Reading a nanobody interface on a DUF2829 protein

A tryptophan, followed in the same loop by a histidine, a leucine, a proline and a tyrosine, marks the site on our target, a DUF2829 domain-containing protein from Enterobacteriaceae.

Target: MNVSLVDILDKLQPGRRVPARRSAWHLPYIVFLERRGNDLIALNPVTEDSVTLSPESLLATDWEYC

Starting nanobody: AVQLQASGGGFVQPGGSLRLSCAASGFTGSYIALGWFRQAPGKEREFVSYIYTYNGFRYYADSVKGRFTISRDNSKNTVYLQMNSLRAEDTATYYCAKADYSNSDYNPKPDIYWGQGTQVTVSS

Here is the predicted structure of the unmutated complex.
Amino acid sequence: MNVSLVDILDKLQPGRRVPARRSAWHLPYIVFLERRGNDLIALNPVTEDSVTLSPESLLATDWEYC
Amino acid sequence: AVQLQASGGGFVQPGGSLRLSCAASGFTGSYIALGWFRQAPGKEREFVSYIYTYNGFRYYADSVKGRFTISRDNSKNTVYLQMNSLRAEDTATYYCAKADYSNSDYNPKPDIYWGQGTQVTVSS
Repeated sequence: MNVSLVDILDKLQPGRRVPARRSAWHLPYIVFLERRGNDLIALNPVTEDSVTLSPESLLATDWEYC
Repeated sequence: AVQLQASGGGFVQPGGSLRLSCAASGFTGSYIALGWFRQAPGKEREFVSYIYTYNGFRYYADSVKGRFTISRDNSKNTVYLQMNSLRAEDTATYYCAKADYSNSDYNPKPDIYWGQGTQVTVSS
């Protein structure tokens, strides 16, 4: 089901992470989305480095859980 | 160096089954996914299936959903593609592939590395 980042953040417990992607991205690109307090952080699932999300991705509604 | 050795191709009648294997080696860390692409004569290489290494999530192209199953043997770092209910349209060279990626979604297109292909021919 496609959702927004606000929807993901609303359901994500603090300190937890989920694998997620936009439907528009080329497979198999994904990120981990992690809630740190009231911040949502995107992480590289291999290195755990921060991933910079574009404005289009921040506003997108085609996010899906992986 | 990363090595991806695909095997298990062959000649099979429509409705038949075939199991492909991919032995993956040379990895020094984690990666996003292992999987399969295929290329039929005169067509572009198309996505078939990936299995994501961090949680085993499986993703399939619509054209193969319900007929193909991807799996992984963690003890041997081997990925399998079980192909059932094969059709003539499934005739192609099948490539085992590995994907890595970058730390920006500006152009989120992971680097895809290809092994040698294995031929699958579905014909009566």

All structures and outcomes here are computed predictions, plausible but untested. Numbering runs sequentially along each chain, not by an antibody scheme, and residues belong to the binder unless labelled as the target's. Each round mutates the best design so far, the incumbent.

1. Would the variant with F57P in CDR2 and D105N in CDR3 be predicted to bind more weakly than the start, or more strongly? Result: More weakly, most likely. It gives up an aromatic ring and a negative charge, but neither design has a reliable pose to explain the outcome.

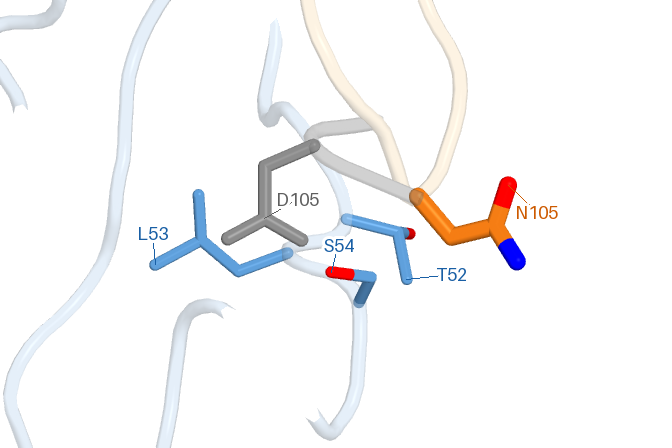
D105N overlaid near target T52, L53 and S54, with the old side chain gray, the new one orange and target residues blue. The close-ups each come from a single predicted structure, whose polar contacts are dashed; some don't hold up in repeat predictions, and the text doesn't count them.

2. How does P108G in CDR3 affect the binder? Result: It probably underperforms the incumbent. Glycine may loosen the loop, though neither design can be placed on the target with confidence.

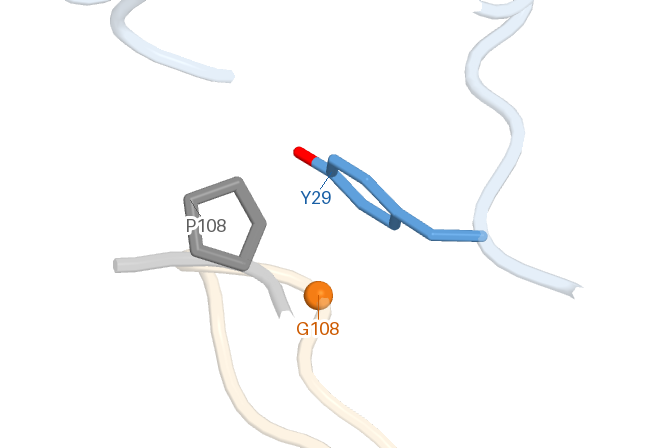
P108G overlaid near target Y29.

3. If N55S in CDR2 and Y101F in CDR3 were the only differences, would predicted binding stay the same? Result: No, it is expected to rise greatly, and both carry forward. A clear pose emerges. S55 rests against target F32 and hydrogen-bonds to the backbone of target P45, while F101 nestles among target P28, Y29, P45 and V46. That largely nonpolar patch may prefer a ring without a hydroxyl, but neither mutation is tested alone.

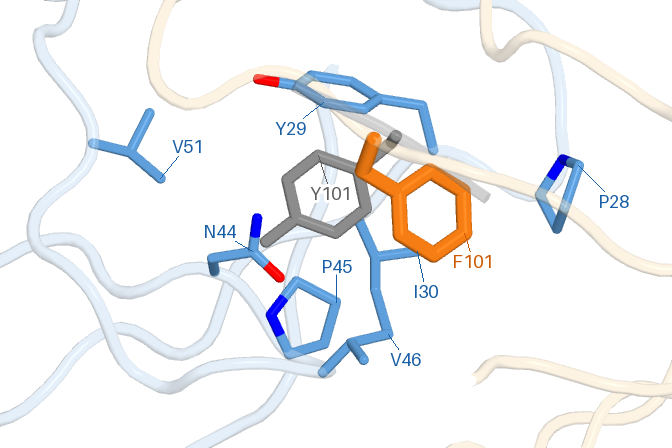
Y101F with target P28, Y29, P45 and V46.

4. Would T53G in CDR2 weaken or strengthen predicted binding? Result: Strengthen it greatly, most likely, so it joins the incumbent. T53 has no lasting contact, whereas G53 grazes target P45 and V46. A33 now meets target V46, and P110 leaves target H26 and P28. Removing a branched side chain may let the binder settle closer.

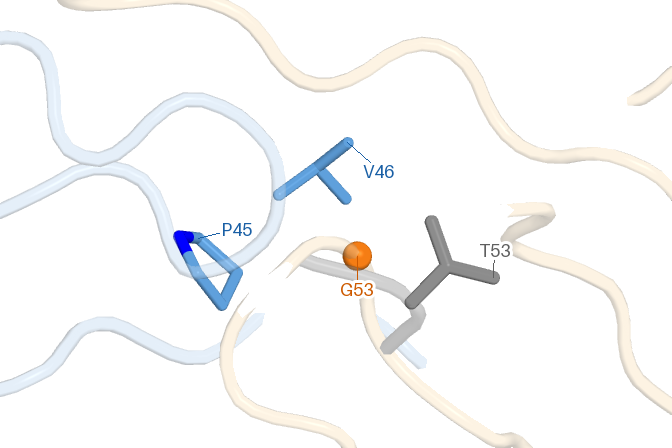
T53G with target P45 and V46.

5. How do A99W, N103T and K109T, all in CDR3, affect the binder? Result: It probably falls far below the incumbent. W99 adds target Y29 to alanine's contact with target P28, and T109 keeps target H26. T103 loses asparagine's hydrogen bonds to target N44 and T52, and F101's backbone releases target N44. Tryptophan's bulk or threonine's branching may distort the loop.

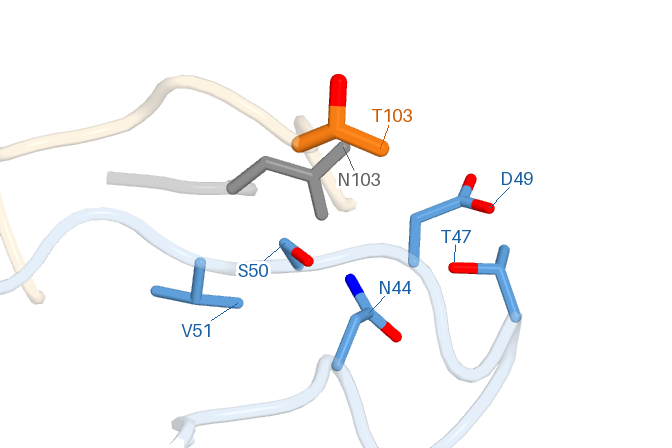
N103T with target N44, S50 and V51.

6. With Y50L and F57Y in CDR2, would predicted binding stay the same? Result: No, it is expected to drop sharply. L50 still meets target P28, but A99 loses that proline and A33 loses target V46. Y57 keeps target P19, I30 and F32 while leaving target C66. The packing seems to shift, though this round cannot separate the causes.

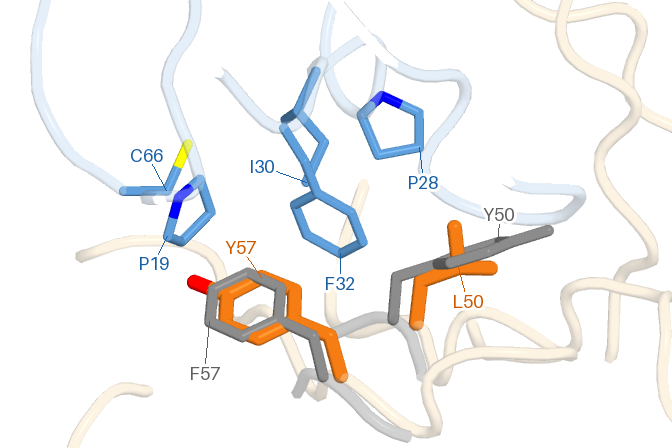
F57Y and Y50L with target P19, P28, I30, F32 and C66.

7. Would Y54R in CDR2 make modelled binding weaker or stronger? Result: Probably neither; they are roughly equal, and Y54 stays. Either side chain only brushes target V46 and E48, so arginine apparently gains little from the nearby acid.

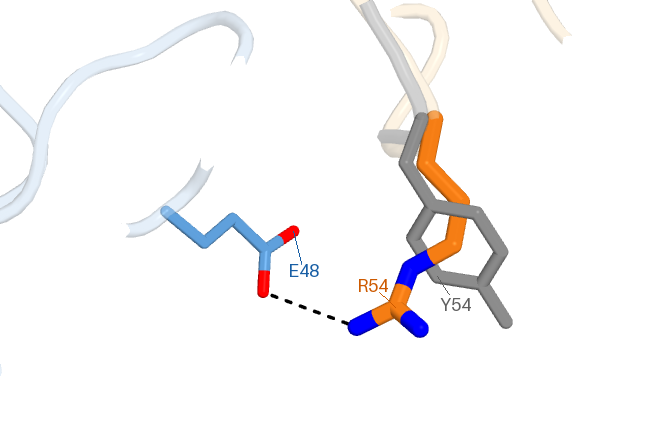
Y54R with target E48.

8. How does F57Y fare with S104N and K109N in CDR3? Result: The variant probably matches the incumbent, which stays. Y57 again leaves target C66, N104 remains peripheral, and N109 loosens from target H26. N103's hydrogen bonds disappear, perhaps offset as D100's backbone bonds to target Y29 and Y106 meets target W25. Tolerance of Y57 here points to Y50L as the likelier problem in round 6.

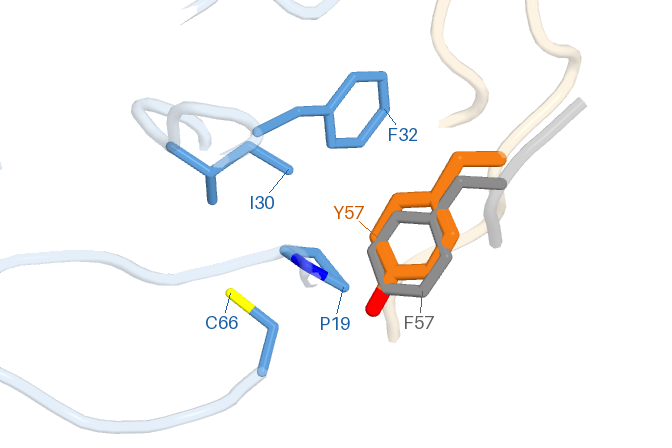
F57Y with target P19, I30, F32 and C66.

9. If Y50D were the only difference, would predicted binding hold steady? Result: No, it is expected to fall steeply. Y50 lies against target P28, while the variant has no dependable pose. Aromatic rings stack well on proline, which could explain why neither aspartate nor, apparently, leucine can substitute.

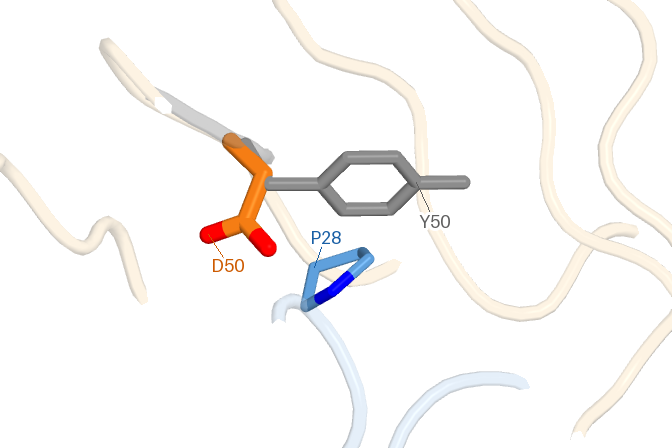
Y50D overlaid near target P28.

10. Would S104M with D105L be predicted to bind more weakly or more strongly? Result: More weakly, most likely. Serine's glancing contact becomes methionine's packing against target Y29, N44, P45 and V51. Leucine, however, forfeits D105's backbone pairing with target T52 and its hydrogen bonds to target S54 and S57. The added packing seems a poor trade for this polar network.

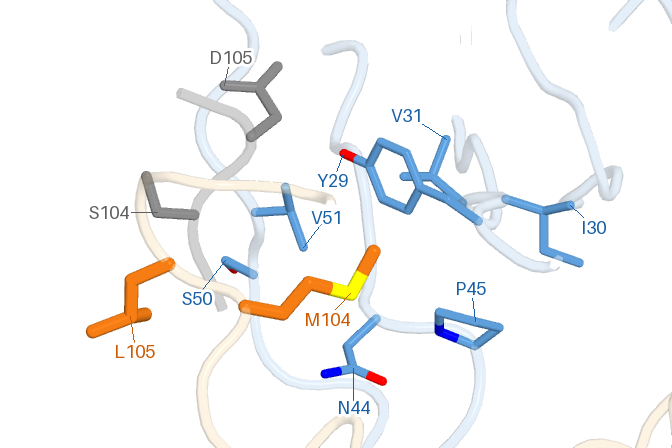
D105L and S104M overlaid near target Y29, N44, P45 and V51.

11. How do F101I and D105N affect the binder? Result: It probably underperforms the incumbent by a wide margin. I101 keeps phenylalanine's partners, whereas N105 holds none of aspartate's, and framework F37 and F47 leave target P28. This suggests that the target's serines prefer a carboxylate, although losing the ring may also matter.

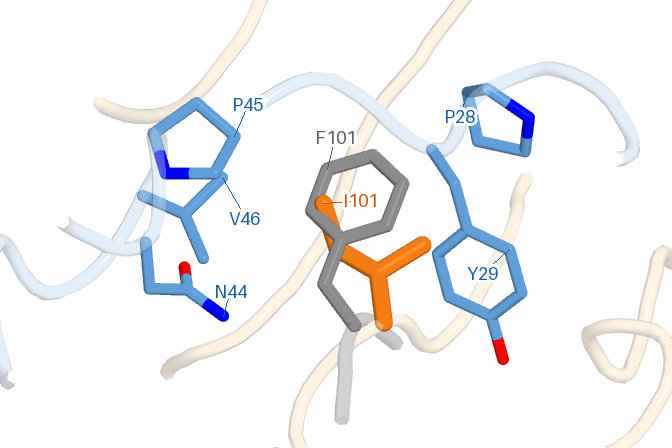
F101I with target P28, Y29, N44, P45 and V46.

12. With Y52F in CDR2, plus S104G and D105N, would predicted binding be unchanged? Result: No, a large decrease is expected, and the pose becomes uncertain. Phenylalanine lacks the hydroxyl with which Y52 presumably bonds to the backbone of target P28. That loss, a more flexible loop and disruption of D105's network could all contribute.

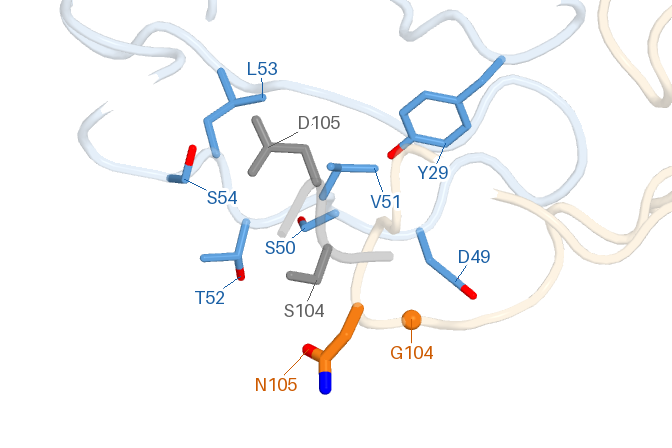
D105N and S104G overlaid near target Y29, V51, T52 and S54.

13. Would Y52P, F57V and N103D weaken or strengthen modelled binding? Result: Weaken it greatly, most likely. The variant removes aromatic rings that both touch target I30 and puts a charge where N103 bonds to target N44. Without a trustworthy pose, the blame cannot be divided.

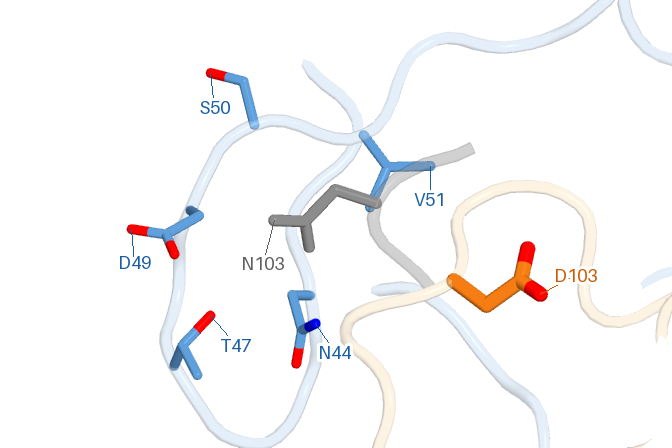
N103D overlaid near target N44, T47 and D49.

14. How does F57L alone compare with the incumbent? Result: It probably underperforms. Leucine retains target P19 and F32 but no longer reaches target I30 or C66. Since tyrosine keeps target I30 and is tolerated in round 8, this patch seems to favor the breadth of a ring.

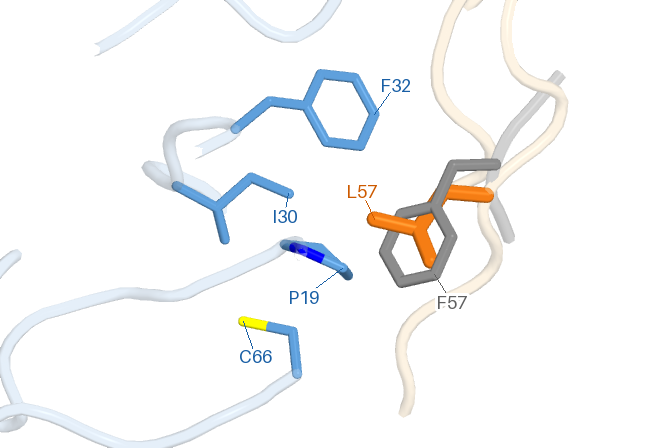
F57L with target P19, I30, F32 and C66.

15. With G29S in CDR1, and S102P and K109I in CDR3, would predicted binding remain the same? Result: No, it is expected to decrease. Binder position 29 has no stable contact either way. P102 keeps the backbone bond to target Y29 and adds packing there, while I109 only skims target H26. These small changes do not clearly explain the decline.

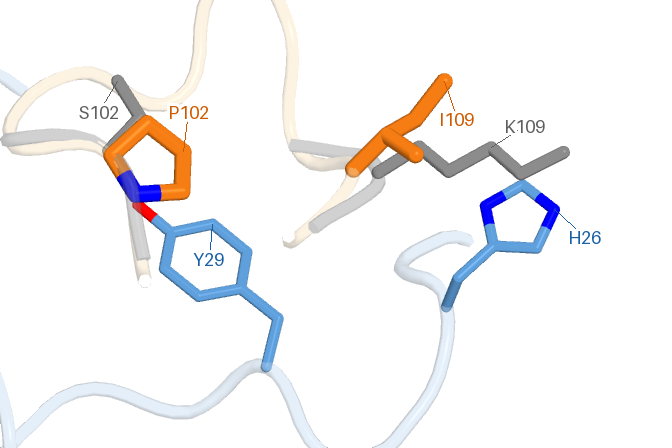
S102P and K109I with target H26 and Y29.

16. Would S55K, N103K and K109R make predicted binding weaker or stronger? Result: Much weaker, most likely. K55 trades target F32 for faint contact with target E48, K103 loses asparagine's hydrogen bonds, and R109 scarcely reaches target H26. D105 also loses bonds to target T52 and S54, suggesting that the longer, positive side chains unseat CDR3.

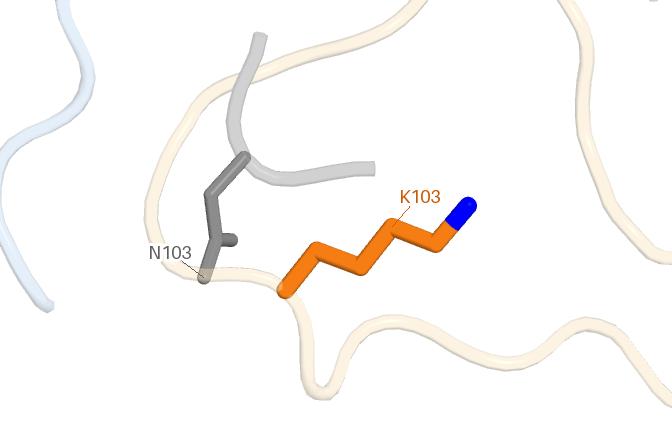
N103K in an overlaid close-up.

17. How do S55R, S104D and P108R affect the binder? Result: It probably outperforms the incumbent, and all three are kept. R55 leaves target F32 and forms a salt bridge with target E48, despite the like charge of nearby target R17. D104 stays marginal. R108 replaces proline's packing against target W25 and Y29 with a hydrogen bond to the latter, while Y106 takes up target W25. The new polar contacts plausibly help, but no mutation is isolated.

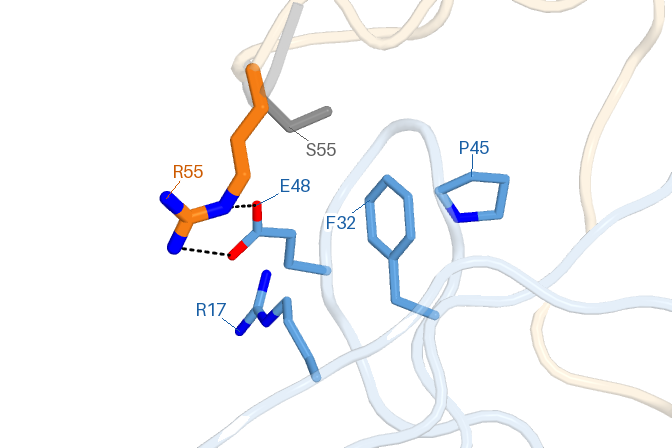
S55R with target R17, F32, P45 and E48.

The best design overall carries T53G, N55R, Y101F, S104D and P108R, and is predicted to bind far better than the start.

Final nanobody: AVQLQASGGGFVQPGGSLRLSCAASGFTGSYIALGWFRQAPGKEREFVSYIYGYRGFRYYADSVKGRFTISRDNSKNTVYLQMNSLRAEDTATYYCAKADFSNDDYNRKPDIYWGQGTQVTVSS

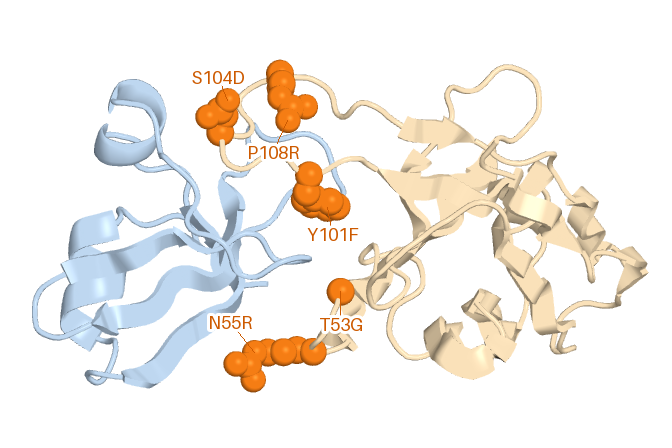
The final complex, with the target pale blue, the binder pale orange and side chains that differ from the start as orange spheres.

What does this target want from a binder? The predictions favor aromatic rings over its nonpolar surface: Y50, Y52 and F101 around target P28, and F57 and Y59 beside target I30. They favor glycine at binder position 53 and, in the combination tested, arginines at 55 and 108, facing target E48 and Y29.

Along the target's polar stretch from T52 to S57, they favor hydrogen bonding from the binder's D105, accompanied by N103 and N107. Binder positions 54 and 104 appear more forgiving. The predictions argue against losing the ring at 50 or 57 and against glycine at 108. Every variant replacing Y52 or D105 also fares worse, though always alongside other mutations.